Side-chain substitutions in a minibinder against a Pedobacter SpoIIAA-like protein

The starting design was a 64-residue, three-helix minibinder that found no well-defined position on its target, a SpoIIAA-like protein from Pedobacter. All structures and binding effects were computed rather than measured, and may be mistaken.

Target sequence: MINHTCTDLFYPLNISLSYGQVSPEDYLRVLSHYGKWLDREQPYALLNIRNEASFENTPGLGKMAKGWMQKYLPLLQQYEQGIALVVPESRYEKVCKTNFEEISAGACKVFIHTDEALAWLAEGGLKSLEGFNKWKAVKEYLKINSYE

Starting binder sequence: GLEEFSKEQQRLIYAYIIGALLMMGDYEEAKKIAKEVERLGLKTNFARLDKYFDLVDKWAEENQ

Co-folded model of the target and the binder:
Amino acid sequence: MINHTCTDLFYPLNISLSYGQVSPEDYLRVLSHYGKWLDREQPYALLNIRNEASFENTPGLGKMAKGWMQKYLPLLQQYEQGIALVVPESRYEKVCKTNFEEISAGACKVFIHTDEALAWLAEGGLKSLEGFNKWKAVKEYLKINSYE
Amino acid sequence: GLEEFSKEQQRLIYAYIIGALLMMGDYEEAKKIAKEVERLGLKTNFARLDKYFDLVDKWAEENQ
Repeated sequence: MINHTCTDLFYPLNISLSYGQVSPEDYLRVLSHYGKWLDREQPYALLNIRNEASFENTPGLGKMAKGWMQKYLPLLQQYEQGIALVVPESRYEKVCKTNFEEISAGACKVFIHTDEALAWLAEGGLKSLEGFNKWKAVKEYLKINSYE
Repeated sequence: GLEEFSKEQQRLIYAYIIGALLMMGDYEEAKKIAKEVERLGLKTNFARLDKYFDLVDKWAEENQ
């Protein structure tokens, strides 16, 4: 099953699950969710979890990404304060080489294990997550919606 | 479209786009974007973009 779910149920922690090869329709929907989060003009942190199949190429997504970035870069730089990106072990070295940590205006870190990503987010380095206490609910949400 | 942004902002946008394309494995589109960056004179010694250009060449060759 392919699952490209975006949720702000746990705002200020937003969650994006990227399971399976992304279709153009899925990508438009994901970008629309990201845009809605930024249109709130309120700080947030992102947890993004990807499986192996999500890295399979889908031609044409670059044009969509360019258009979206033209519209949203100013809001992205102001309101997305941190990203925890969880990837399969097989993809870890290549993802780290893309230096996403240097692109983000906020903190960004890549992990192989979801528990490590959650621990990093909980360490309180991100202003948007000060006082955040829904970690148990987040873990349950991920159990229900995660698969590989 | 991007002319209204400063050169530094334009470099960040292109870095994000190239990084995303490399992660998706769309090396042909990443090459096209890298050529556009060069044509626009944005390929100056900005370390972030230099790394992406090296990665485009390396990963495109590895996946030929």

Each variant was made from, and compared with, the best design so far, termed the reference. Substitutions always refer to the binder.

1. There was reason to expect that L2->Q, I13->A and G25->R together made binding weaker. They placed polar side chains in two loops and shortened a hydrophobic one in the first helix. Neither design could be placed reliably on the target, so contacts offered no explanation.

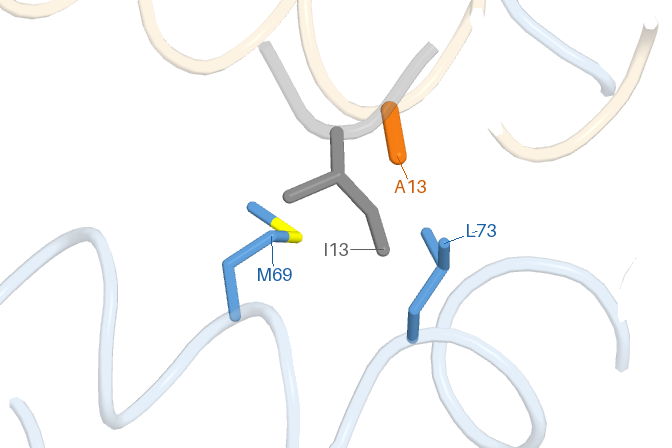
I13->A near target M69 and L73, with the old side chain in gray, the new in orange and target residues in blue. In every panel, a dashed line is a polar contact in that particular model; the description keeps to bonds found in a majority of the models.

2. With Y14->W, M23->F and E36->A, predicted binding suffered. The first helix gained aromatic bulk and the second lost a negative charge, but the binder's position remained unresolved, and the starting design stayed the reference.

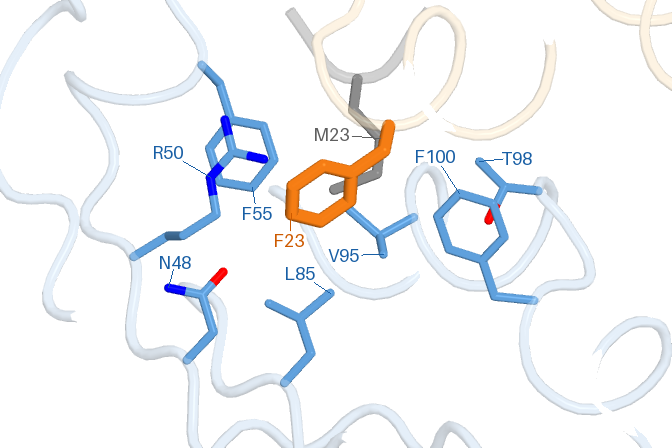
M23->F among target residues including F55, L85 and F100.

3. For the variant carrying Y16->W, D26->E and L55->I, binding was expected to be weaker than the reference's. These substitutions, in the first helix, the following loop and the third helix, each preserved chemical class. Again there was no dependable interface to interpret.

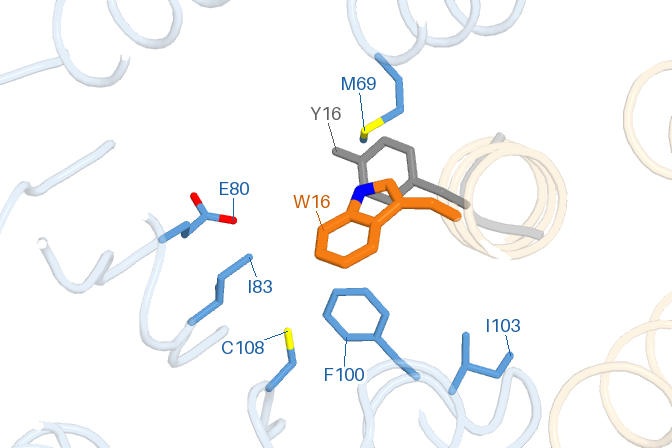
Y16->W with target residues including M69, I83, F100 and I103.

4. The combination of I13->L, I17->D and G25->L gave reason to expect weaker binding. Aspartate is a poor helix former, and replacing a loop glycine restricts the backbone, but with the docking still uncertain neither could be identified as the cause.

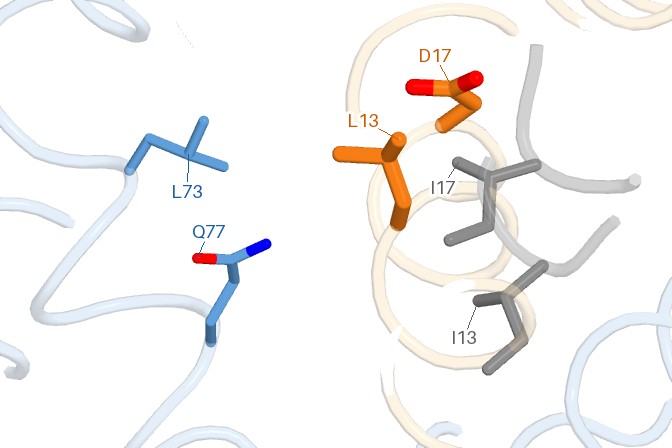
I13->L and I17->D near target L73 and Q77, with the old binder laid onto the new pose.

5. In the case of Y52->L, predicted binding was essentially unaffected. The leucine, in the third helix, lay against target T98, whereas the tyrosine had had no reliable placement. This contact brought no evident advantage, and the substitution was not retained.

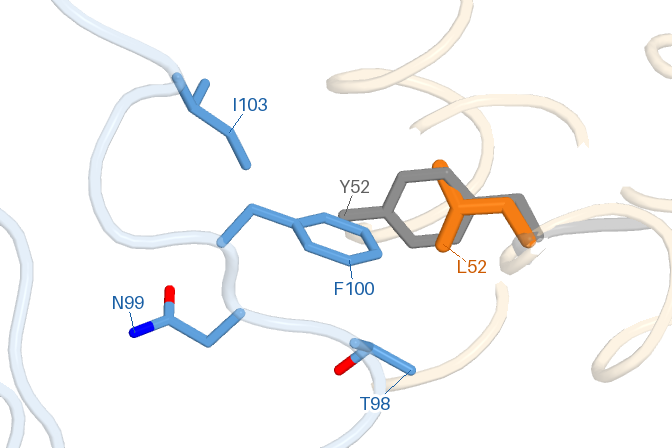
Y52->L beside target T98, N99, F100 and I103.

6. For D26->N, T44->N and L55->I, binding was expected to be far stronger than the reference's. The binder now adopted a defined position. Its loop residue N26 rested on target N57 and hydrogen-bonded to the backbone of target T58, its I55 met target T98, and its N44, in another loop, made no lasting contact. The neutral amide at 26 plausibly suited the target loop, although this variant alone could not apportion credit. All three substitutions were carried forward.

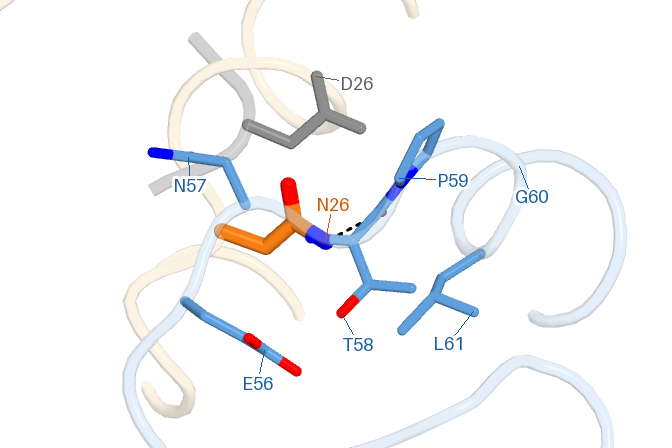
D26->N alongside target residues E56 to L61.

7. There was reason to expect that E36->K made binding weaker. The glutamate, in the second helix, had formed a salt bridge with target K66, and lysine put a like charge there instead. Repulsion was the likely cost, apparently not offset by a new salt bridge between binder E62 and target K94.

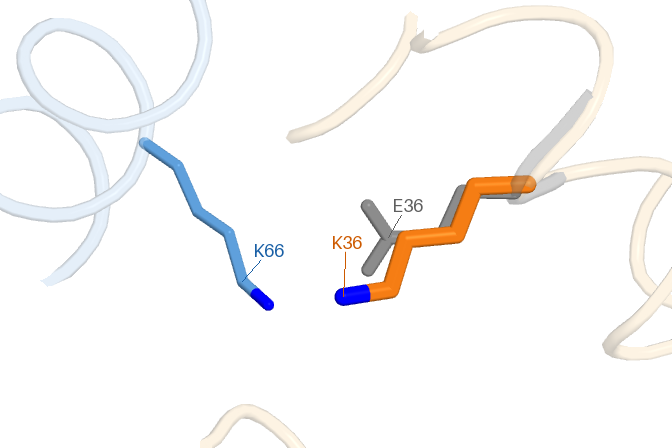
E36->K and target K66.

8. With I17->D, L22->N and Y27->N, predicted binding suffered severely. In the reference's first helix, I17 had lain against target A65, K66 and M69, and L22 against target T98, while the backbone of binder Y27, in the second helix, hydrogen-bonded to target N57. The variant lost its defined position, perhaps because strongly polar groups replaced nonpolar packing surfaces.

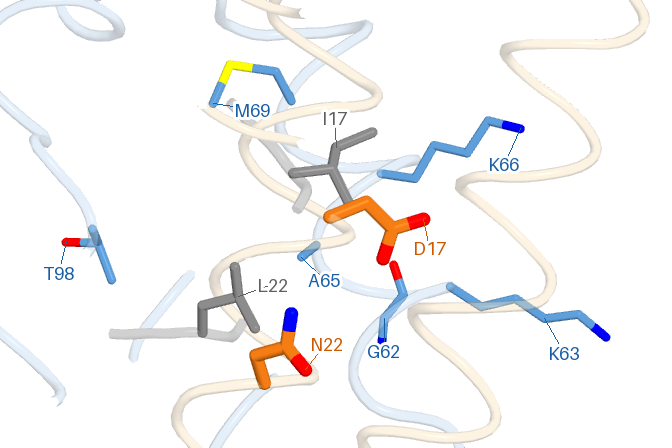
I17->D and L22->N with target residues including A65, K66, M69 and T98.

9. For the I17->T variant, binding was expected to be stronger than the reference's. Threonine kept the contacts with target A65 and K66 but gave up M69. Meanwhile, binder I13 reached target Q70 and binder E29 reached target G62. A smaller residue, still branched and, unlike aspartate, uncharged, may have let its neighbours settle closer. This variant became the reference.

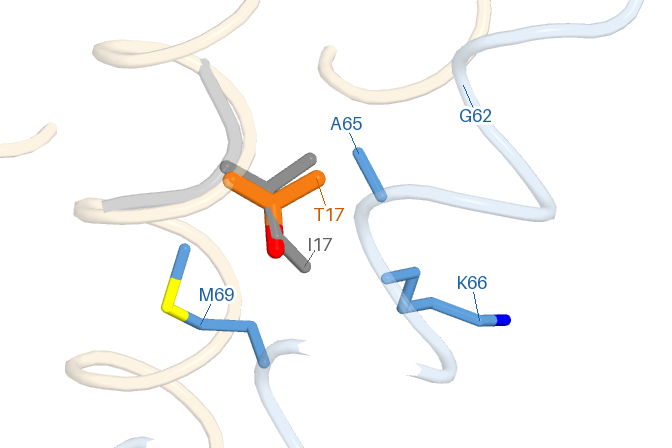
I17->T facing target G62, A65, K66 and M69.

10. Together, A15->P, E36->A and Y52->F gave reason to expect much weaker binding. Binder A15 had only grazed target I103, but E36 had paired with target K66, and Y52 had lain against target T98 and I103 while hydrogen-bonding to the T98 backbone. No reliable placement survived. Proline may have disrupted the first helix, although its effect could not be separated from the loss of the charge and the hydroxyl.

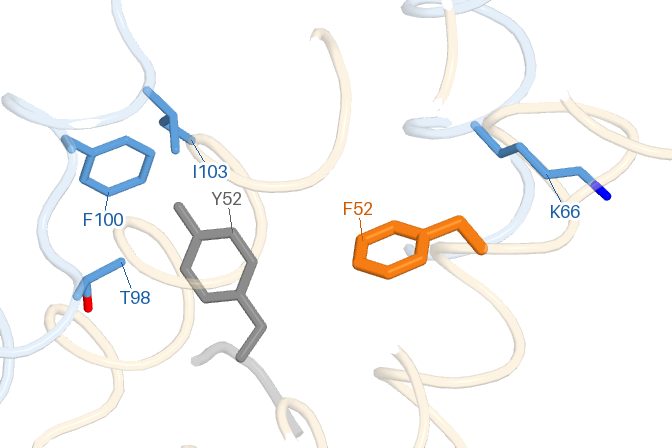
Y52->F with target K66, T98, F100 and I103, the variant laid onto the earlier design's pose.

11. As for Y14->D, predicted binding suffered. The first-helix tyrosine had leaned on target K66, and aspartate formed a salt bridge with it instead. However, binder E36 lost its own bridge to that lysine and binder L21 left target L61, although binder M23 gained target I83. The design seemed to have sacrificed aromatic packing merely to exchange one acidic partner for another.

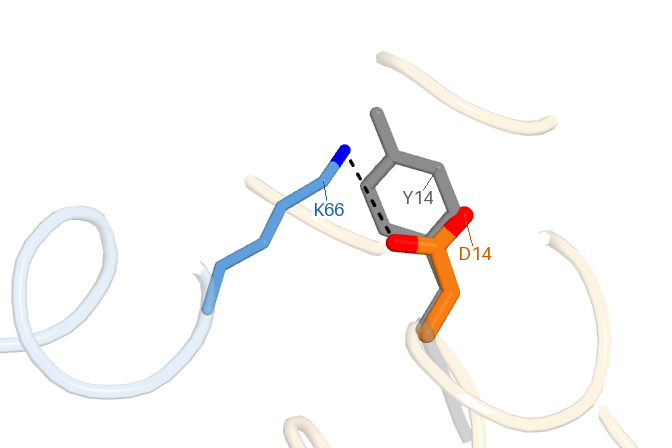
Y14->D and target K66.

12. For the N26->D variant, binding was expected to be far weaker than the reference's. Aspartate still touched target N57 but lost the hydrogen bond to the target T58 backbone. The backbone bonds from binder Y27 and E28 to target N57 also disappeared, as did the bond from binder Y16 to the target I103 backbone, while binder Y27 gained contact with target K94. This reversal isolated the importance of N26, probably because its amide can donate a hydrogen bond, which the carboxylates of aspartate and the earlier glutamate cannot.

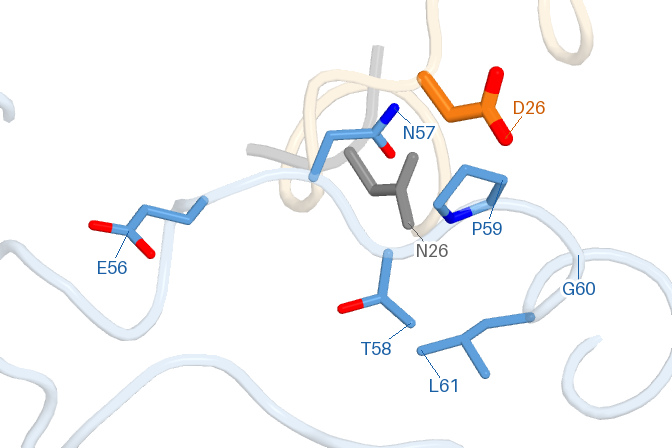
N26->D alongside target residues E56 to L61.

13. There was reason to expect that A20->S, Y27->W and F53->V made binding stronger. Binder W27 kept the backbone bond to target N57 and added packing against target T98. In the first helix, S20 brushed target Y27, A65 and M69, where alanine had brushed only M69, and third-helix position 53 still lacked a steady partner. Binder Y16, L22 and M23 gained target Q77, F100 and I83, respectively, although Y16 lost its hydrogen bond to target I103 and binder Y52 lost its hold on target T98. Broader packing may have outweighed these losses, but no single substitution could be credited. All three entered the reference.

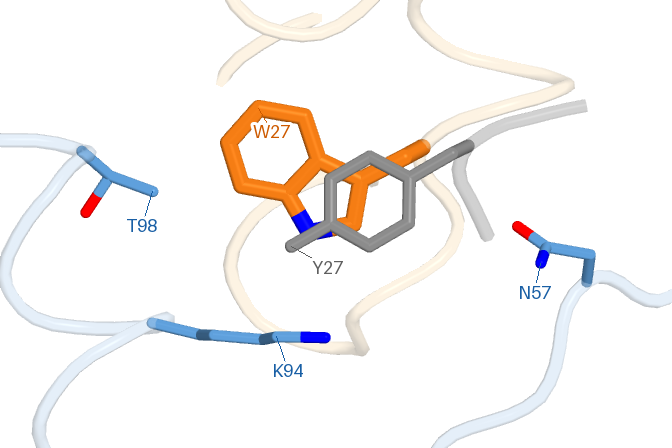
Binder Y27->W with target N57, K94 and T98.

14. In the case of I13->F, predicted binding suffered. Isoleucine had fitted against target M69, Q70 and L73, whereas phenylalanine missed L73. Binder L21 also lost target L61 and binder E28 lost target N57, though binder I33 gained target K66. The ring may have shifted the binder enough to loosen distant contacts.

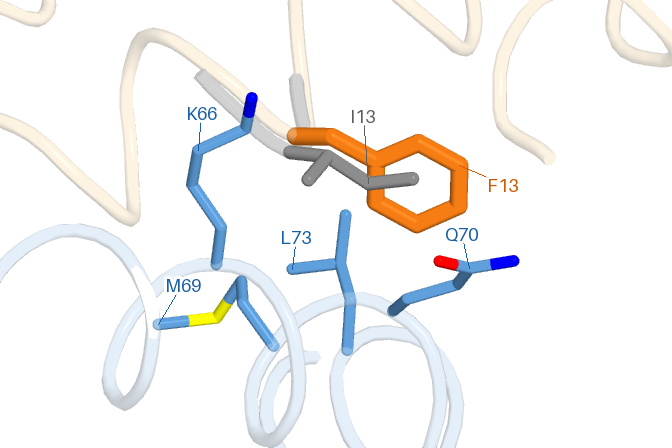
I13->F beside target K66, M69, Q70 and L73.

15. For the N45->Q variant, binding was expected to be stronger than the reference's. Neither amide at this loop position engaged the target steadily, and elsewhere binder Y16 lost its contact with target Q77. The contacts did not explain the gain, but the substitution was carried forward.

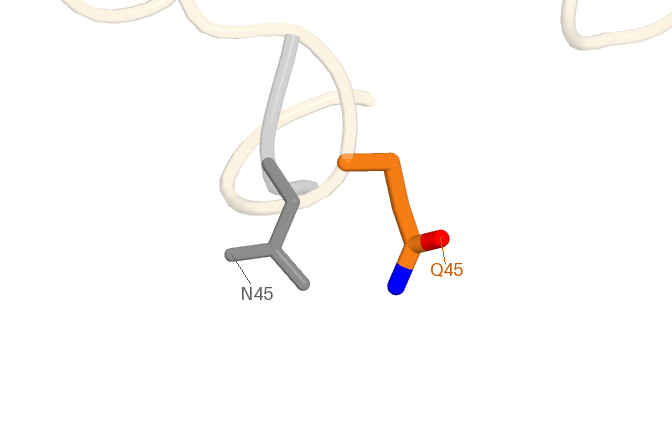
N45->Q, with no target residue close enough to be drawn.

16. The set Y14->V, M24->R and I33->L gave reason to expect much weaker binding. Binder Y14 had rested on target K66, first-helix M24 on target V22 and Y27, and second-helix I33 on target G62. The variant no longer docked convincingly. Forcing a charge into the methionine's hydrophobic site was one plausible cause, though the other substitutions could also have removed packing.

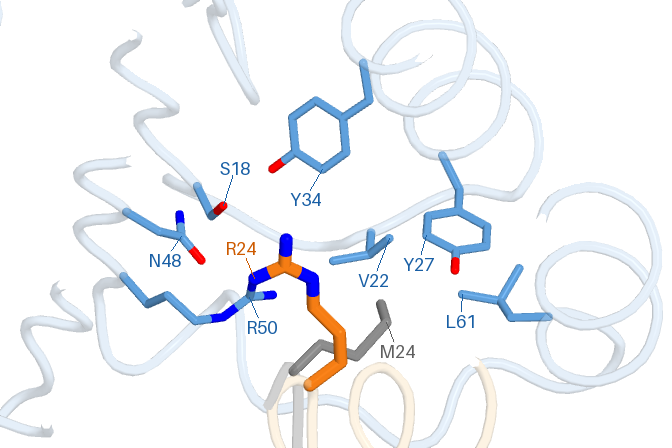
M24->R among target residues including V22, Y27 and R50, the variant laid onto the earlier design's pose.

17. With L40->K, predicted binding suffered. This second-helix position had no persistent target contact in either form, yet binder W27 lost target K94 and T98 and binder K51 lost its packing on target I103, while binder L2 gained target K66. The effect was presumably indirect, perhaps through altered packing between the binder's own helices.

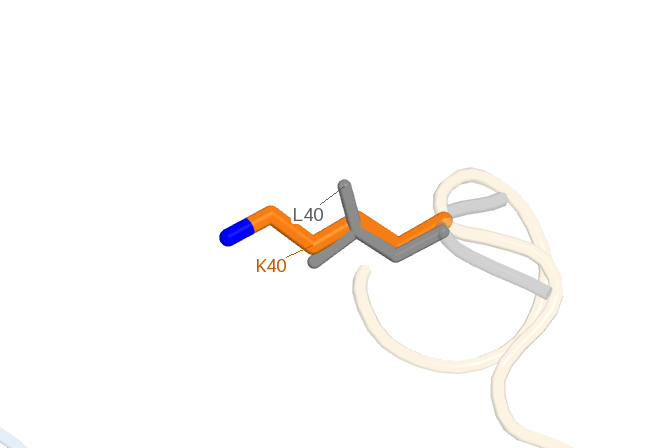
L40->K, with no target residue close enough to be drawn.

18. For L12->H, L21->E and M24->L, binding was expected to be far weaker than the reference's. All three lay in the first helix, where L12 had only skimmed target L73 and Q77, L21 had nestled against target L61, G62 and A65, and M24 had met target V22 and Y27. The binder's placement became uncertain. Burying glutamate against a nonpolar patch was a likely penalty, but it was not tested alone.

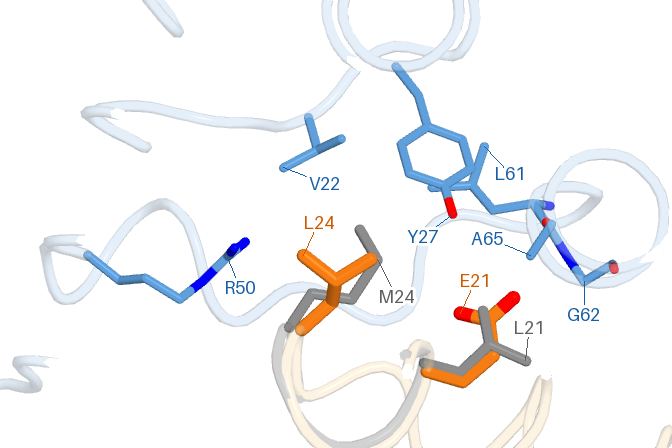
M24->L and L21->E with target residues including V22, Y27, L61 and A65, the variant laid onto the earlier design's pose.

The best design overall was variant 15, which carried T17, S20, N26, W27, N44, Q45, V53 and I55 in place of the starting residues. It had a confidently modelled interface and was predicted to bind far better than the starting design.

Final binder sequence: GLEEFSKEQQRLIYAYTIGSLLMMGNWEEAKKIAKEVERLGLKNQFARLDKYVDIVDKWAEENQ

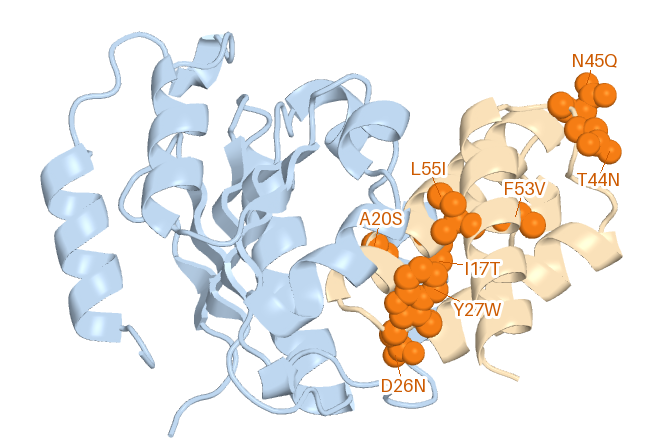
The final complex, with the target in pale blue, the binder in pale orange and side chains that differ from the start as orange spheres.

The predictions favored a largely hydrophobic first helix. Binder I13 and Y16 covered the target surface around L73, an aromatic Y14 and a small, uncharged T17 met target K66, and L21 fitted against target L61, G62 and A65. Further along, binder L22 and M23 reached the patch around target F100, and M24 met target V22 and Y27. From the other helices, bulky W27 and aliphatic I55 lay on target T98, and aromatic Y52 on target F100 and I103.

They also favored specific polar contacts. The clearest preference was for a neutral hydrogen-bond donor, asparagine, at binder position 26, which together with W27, E28 and E29 held the target stretch from N57 to G62. An acid at binder position 36 complemented target K66.

The single substitutions to avoid, on these predictions, were aspartate at binder position 14 or 26, lysine at 36 or 40, and phenylalanine at 13. Charges at 17, 21 or 24 and proline in the first helix were also suspect, although they appeared only in combinations. Overall, the predictions favored keeping the nonpolar face intact and the target loop hydrogen-bonded, and a new salt bridge did not compensate for the contacts it displaced.